# Shaping a minibinder for holo-ACP synthase

The target is holo-ACP synthase from an unclassified Spiroplasma: MNITNSKKMAVGVDIVENKRVKLRDRFIKRILSNNELNIFLMLLTKKRKIEFLAGRWACKEAIYKVVSKNFEFANIDIGYDENGTPIVQTKGLEAISVSISHEKKYTIAIAIL

The starting binder has 70 residues: KKLEITLDPKEKTISILLEDDGETEEKTLKLEDFKLPEADDEELKKIADKLFDAAKKAAKKQGFNEVRVR

Backbone model:
């Protein structure tokens, strides 16, 4: 029995402590797609860079809980729609809706299919 | 379609329930699983509030028009 696609609805959530986010090249490149790296490099402050990276990390962990397949986080591309809302642009995953919320200590992401 | 978030301060959990036309999907988050076992009630509430904000946005795109916290 193949149970990987038995559900029509799925939800994934992840919470990242902002202090655990390190601005090391190997970590950044493991998490961010090329498009996301371009955005990340244009951010003006360390605080903004940490928030962005925490958001993408939490979001991709949430996506991982929704999909039945392994993937590398750097291969997931999360962009923005015309309202500035995060959207999954990776082919085959566009139906997943995501949202990212930041608190002082934590970053929270949800993925819904 | 409905999304509900339930906060349990005693168990240090946040549950998310999706319901569509009689079908349900539920995920329960234990804060210890995210290395947050020392979150007090105010931190738990802040996390739940932020999750609610995020859930409203994502759920709206999926056609969930009722989003609640209990």
């Amino acid at each position: 029995m193949n149970i990987t696609n038995s559900k029509k609805m799925a939800v994934g959530v992840d919470i990242v402590e902002n202090k655990r986010v390190k601005l090391r090249d190997r970590f950044i490149k493991r998490i961010l797609s090329n498009n996301e790296l371009n955005i990340f490099l244009m951010l003006l402050t360390k605080k903004r860079k940490i928030e962005f990276l925490a958001g993408r990390w939490a979001c991709k962990e949430a996506i991982y809980k929704v999909v039945s397949k392994n993937f590398e986080f750097a291969n997931i591309d999360i962009g923005y729609d015309e309202n500035g809302t995060p959207i999954v642009q990776t082919k085959g995953l566009e139906a997943i809706s995501v949202s990212i919320s930041h608190e002082k200590k934590y970053t929270i992401a949800i993925a819904i299919l | 379609k409905k999304l509900e978030i339930t906060l349990d301060p005693k168990e240090k959990t946040i549950s998310i329930l999706l319901e569509d036309d009689g079908e349900t999907e539920e995920k329960t988050l234990k804060l210890e699983d995210f290395k947050l076992p020392e979150a007090d009630d105010e931190e738990l509430k802040k996390i739940a509030d932020k999750l609610f904000d995020a859930a409203k946005k994502a759920a709206k795109k999926q056609g969930f028009n009722e989003v609640r916290v209990r």

The site is mostly β-strand, with hydrophobic target residues such as V11, V13, I15, I108, I110 and I112 alongside the polar S97, S99 and S101. The binder covers it with two strands, a loop and a helix. All structures and binding outcomes here come from computation rather than measurement.

## K57Q/A58Q

If we introduce K57Q/A58Q, should we expect the binder to improve?

Result: No, expect a steep decline. The variant has no reliable pose. On the binder's helix, K57 only grazes target S99, but A58 sits against S97, V98 and I112, where glutamine may be too bulky.

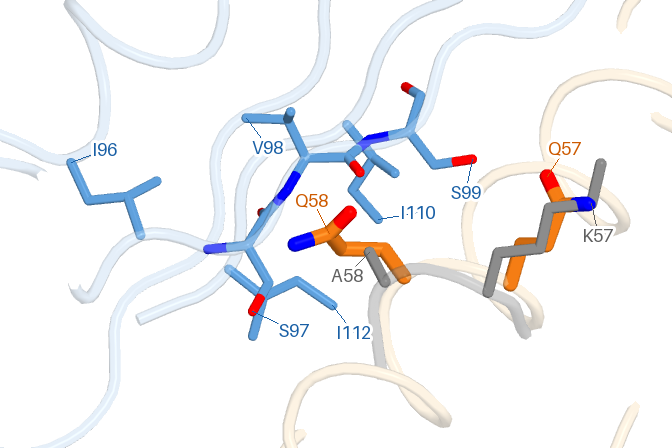
A58Q/K57Q overlaid on the earlier pose near target S97, V98, S99 and I112, with old side chains gray, new ones orange and target residues blue. Here and below, any dashes link polar atoms that lie close in one sampled model; the discussion ignores those that don't recur across predictions.

## I16M/K46H

What is the net effect of I16M/K46H on binding?

Result: A predicted loss. Methionine keeps the binder strand's contacts with target V11 and V13, while histidine gives up the helix's contact with E103. Binder E25 and F64 also leave target M9, so the cost could be spread out.

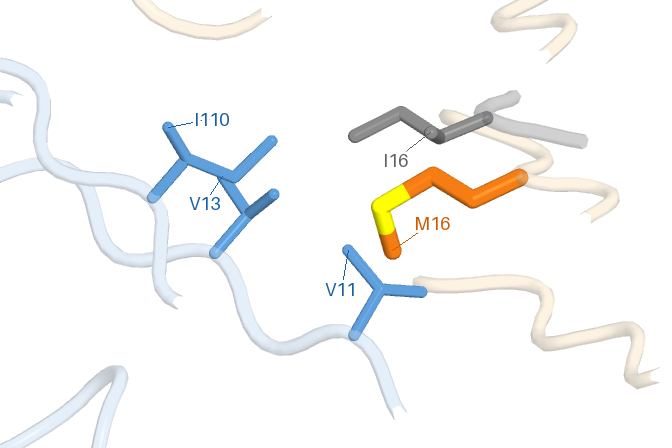
I16M beside target V11, V13 and I110.

## L18A/E19Q/L51Q

Is binding diminished in the L18A/E19Q/L51Q variant?

Result: Yes, predicted binding falls sharply. No convincing pose emerges. Binder E19 hardly meets the target, but L18 covers target M9 and V11, and L51 covers V13, I108 and I110. Shrinking one leucine and making the other polar probably undermines both hydrophobic patches.

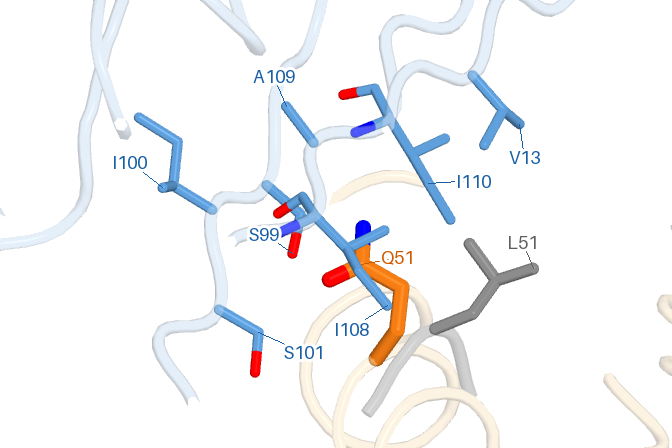
L51Q near target V13, I108 and I110.

## A39I/E43D

True or false: A39I/E43D changes binding very little.

Result: True, as predicted. Isoleucine in the binder's loop reaches target Y106. The shorter aspartate keeps the salt bridge to K105 but loses the hydrogen bond to Y106. The effects may cancel, and the starting design stays.

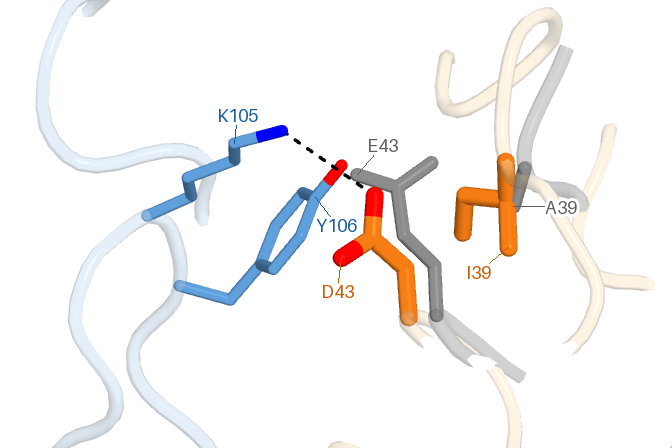
E43D/A39I with target K105 and Y106.

## F34H/K61M

Should we expect F34H/K61M to improve the binder?

Result: Yes, improvement is expected. In the loop, phenylalanine rests on target D14 and I15; histidine keeps the I15 contact and hydrogen-bonds to its backbone. On the helix, methionine adds target T85 to lysine's contact with S97.

Binder K27 also gains a hydrogen bond to the backbone of target V11, and E23 a salt bridge to K8. Either substitution could be responsible, and both carry forward in the best design so far.

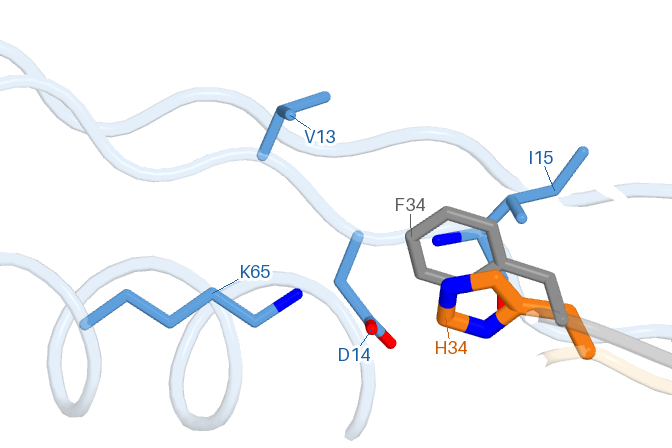
F34H beside target D14 and I15.

## E23P/L51R

What does E23P/L51R do to binding overall?

Result: A large predicted loss. The binder finds no dependable pose. Proline cannot pair with target K8 and may distort the binder's strand. Arginine brings charge to the patch around target V13, I108 and I110, which probably suits it no better than glutamine.

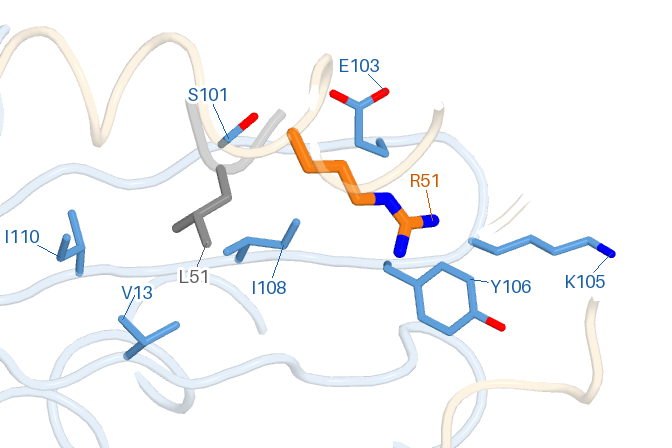
L51R near target V13, I108 and I110.

## I16T/E23V/F64A

Does I16T/E23V/F64A diminish binding?

Result: Yes, greatly, according to the prediction. Threonine holds target V11 but loses V13, valine drops the K8 salt bridge, and alanine no longer reaches M9. Binder E25, K27 and L29 lose contacts too, suggesting a looser fit along the strands.

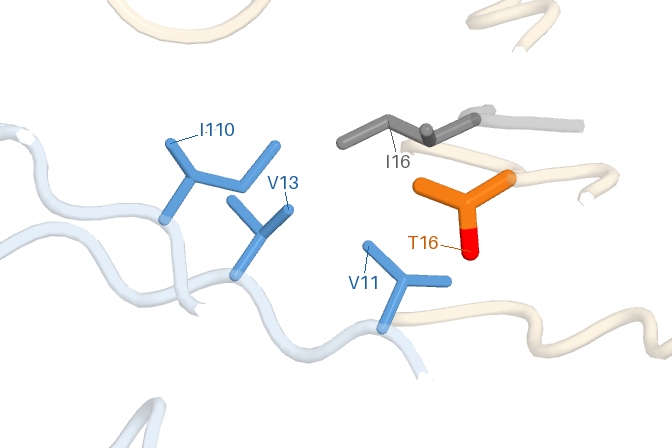
I16T beside target V11, V13 and I110.

## A58V/Q62E

True or false: A58V/Q62E leaves binding much as it was.

Result: False; modelled binding deteriorates. Valine adds target S99 and I110 to alanine's contacts, but binder L51 loses I110, hinting at crowding. Glutamate keeps the hydrogen bond to target S97 but loses those to the A95 and I112 backbones, plausibly because it lacks glutamine's amide donor.

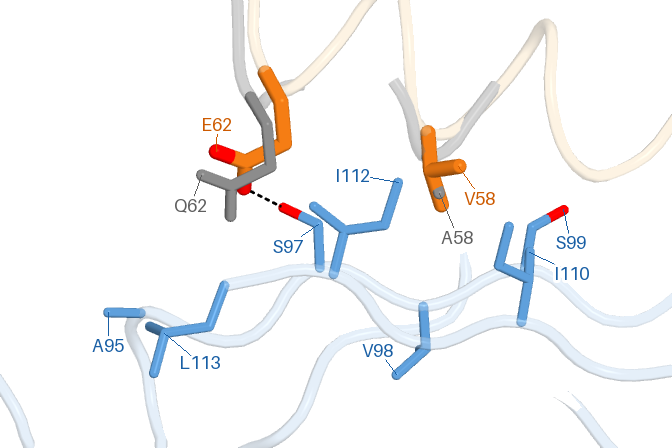
A58V/Q62E among target A95, S97, S99, I110 and I112.

## E19S/K35E/L36E

If we introduce E19S/K35E/L36E, should the binder improve?

Result: No, expect a decline. Binder positions 19 and 35 are peripheral, but L36 lies against target I15, E17 and Y106. Glutamate there loses all of these, perhaps because it is poorly suited to hydrophobic packing and repelled by E17.

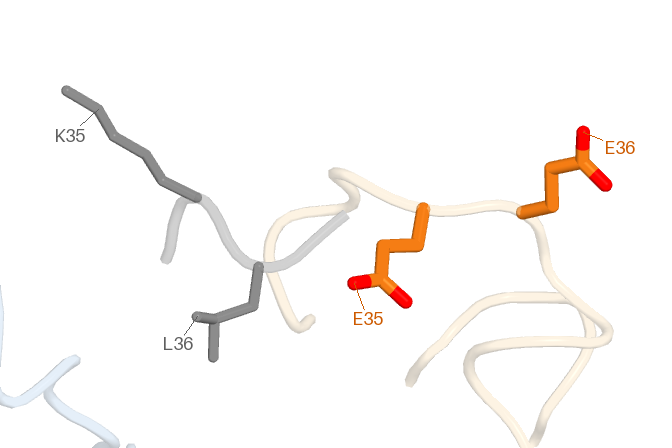
L36E/K35E with the old binder overlaid on the new pose, and no target residue near enough to draw.

## L18A/L36E/A58D

What is the net effect of L18A/L36E/A58D?

Result: A heavy predicted loss. The pose becomes uncertain. Two binder leucines that cover the target are gone, and aspartate puts a charge where alanine meets target V98 and I112. Any of these could hurt.

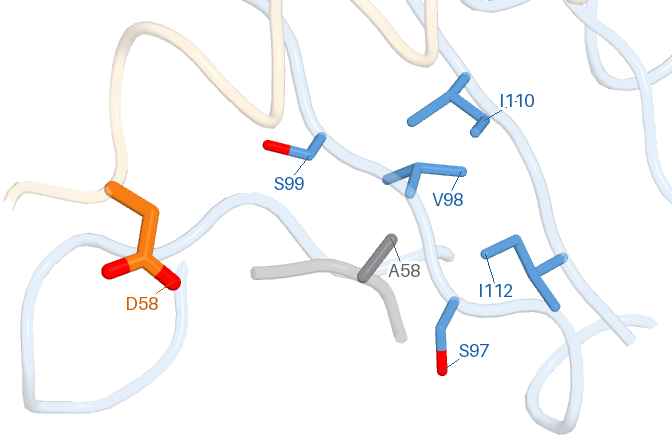
A58D overlaid on the earlier pose near target S97, V98 and I112.

## L18W/E43Y/K57N

Is binding diminished with L18W/E43Y/K57N?

Result: Yes, a large drop is predicted. Tryptophan adds target A10 to leucine's contacts, but binder K27 loses its hold on V11, possibly displaced by the ring. Tyrosine still touches target K105 and Y106 but gives up glutamate's salt bridge and hydrogen bond. Position 57 remains marginal.

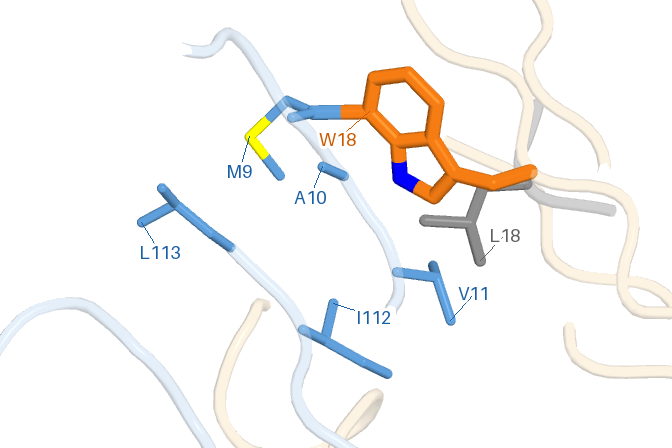
L18W against target M9, A10 and V11.

## D20E/A54S

True or false: D20E/A54S makes little difference to binding.

Result: False; predicted binding deteriorates badly. Glutamate still touches target M9, and serine keeps alanine's contacts with S99 while adding a hydrogen bond to S101. Binder E23, E43 and A58 each lose a contact, but these changes do not readily explain so large a fall.

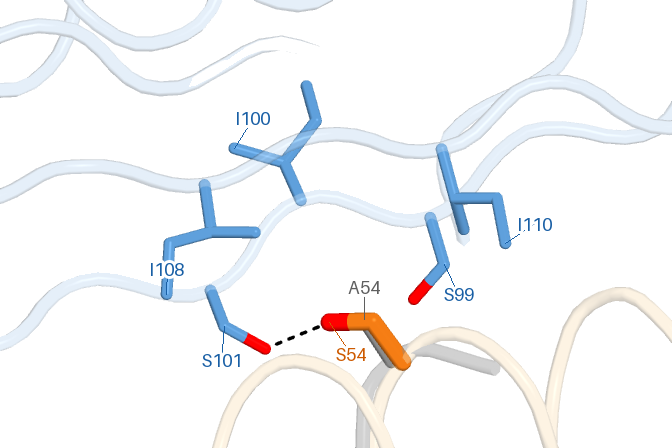
A54S beside target S99 and S101.

## E23Y/F64W

Should we expect a better binder from E23Y/F64W?

Result: No, a decline is expected. Tyrosine trades the salt bridge to target K8 for a glancing touch on M9. Tryptophan, like phenylalanine, meets M9, so its extra bulk finds no new partner. A new salt bridge from binder D20 to target K7 apparently does not compensate.

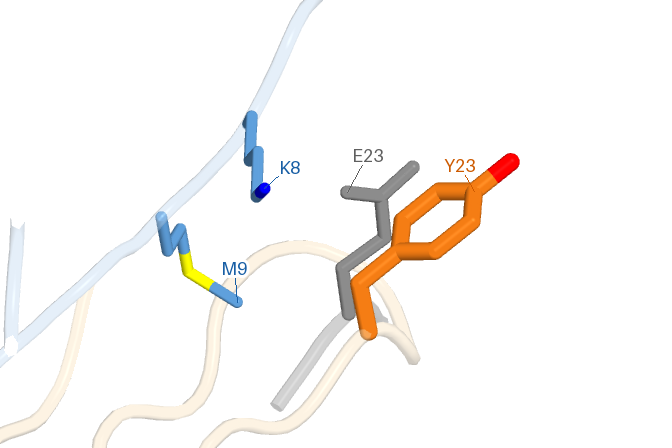
E23Y near target K8 and M9.

## H34K/E43R

What is the overall effect of H34K/E43R?

Result: A net loss in modelled binding. Lysine gains a salt bridge to target D14 but forfeits histidine's hydrogen bond to the I15 backbone. Arginine puts a positive charge beside target K105, probably replacing attraction with repulsion.

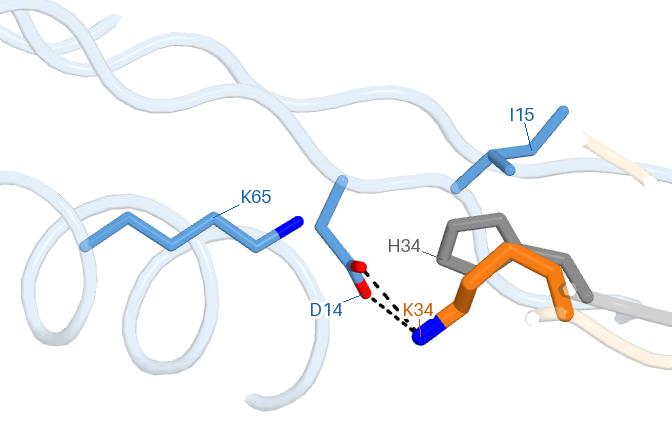
H34K with target D14, I15 and K65.

## E23N/A55G/F64Y

Does E23N/A55G/F64Y weaken binding?

Result: Yes, in the prediction. Neutral asparagine loses target K8, and tyrosine only brushes the M9 that phenylalanine rests on. Binder position 55 has little target contact either way, though glycine may destabilize the helix.

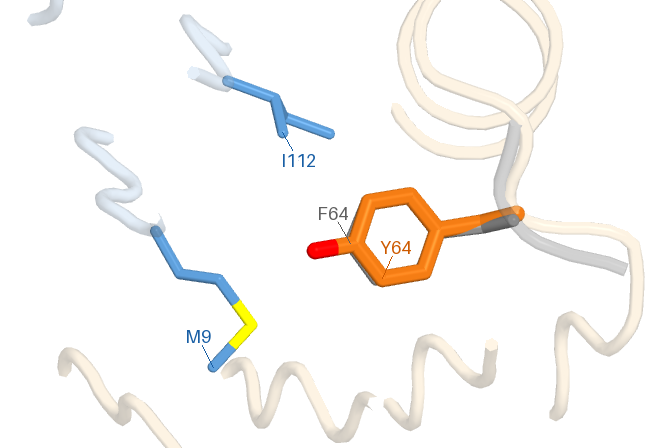
F64Y near target M9 and I112.

## E25L/H34N

True or false: E25L/H34N hardly changes binding.

Result: False; computed binding deteriorates sharply. Leucine keeps glutamate's contacts with target M9 and A10, but asparagine loses the backbone hydrogen bond and barely reaches I15. A ring may fill this spot better. Hydrogen bonds from binder K27 and E43 also disappear.

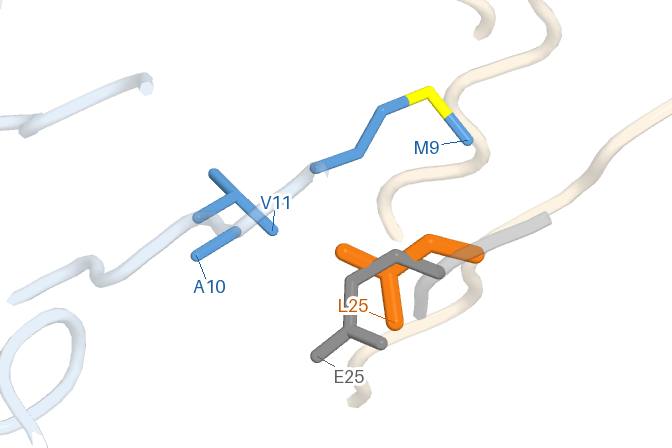
E25L beside target M9, A10 and V11.

## I16V/D53E/V67F

If we introduce I16V/D53E/V67F, should we expect improvement?

Result: Yes, improvement is expected, and all three substitutions are kept. The contacts do not explain why. Valine touches target V11 and V13 more lightly than isoleucine, and binder positions 53 and 67 make no lasting target contact before or after. The salt bridge from E23 to target K8 even disappears. Better packing within the binder is one possibility.

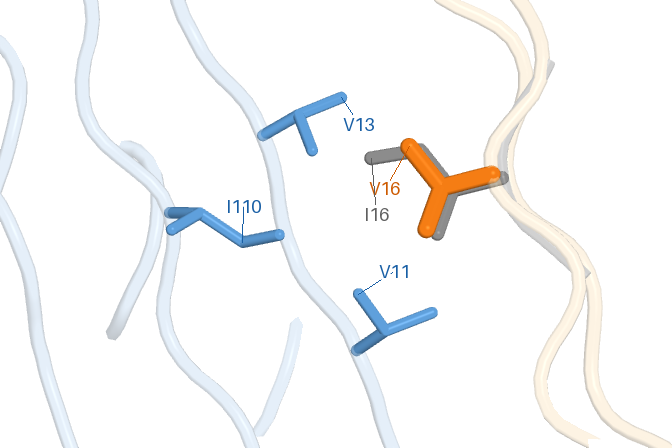
I16V near target V11, V13 and I110.

## The resulting design

The best design overall carries I16V/F34H/D53E/K61M/V67F. It has a confidently modelled interface and is predicted to bind far better than the start.

Its sequence is: KKLEITLDPKEKTISVLLEDDGETEEKTLKLEDHKLPEADDEELKKIADKLFEAAKKAAKMQGFNEFRVR

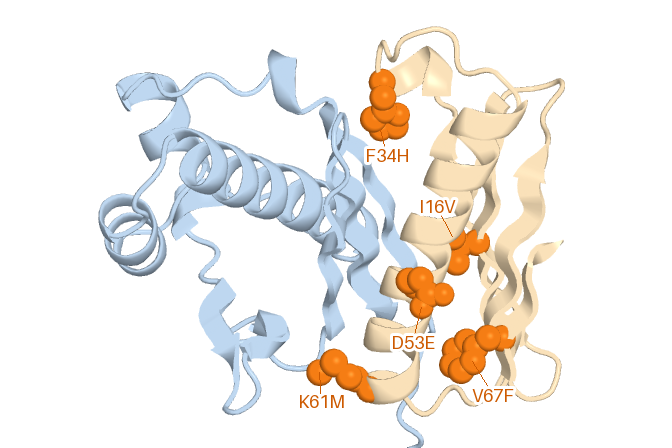
The final complex, with the target pale blue, the binder pale orange and the substituted side chains as orange spheres.

## What this target wants

Because the substitutions come in groups, preferences at single positions are inferences. The predictions favor medium-sized hydrophobic side chains on the target's strands: binder L18 on M9 and V11, L36 on I15 and Y106, and L51 on I108 and I110. They also favor phenylalanine at 64 against target M9, and alanine at 54 and 58, where the helix lies close to S99 and V98.

Among polar contacts, they favor binder Q62 and K27, which hydrogen-bond to the target's backbone, and an acid at 43 near K105 and Y106. Histidine at 34, against target I15, and methionine at 61, against S97, do well together. The salt bridge to target K8 appears dispensable.

The predictions argue against polar or charged replacements at binder positions 36 and 51, larger residues at 54 and 58, alanine or tryptophan at 18, and a positive charge at 43. An added contact alone is no guide, as several designs gain one and are still predicted to bind worse.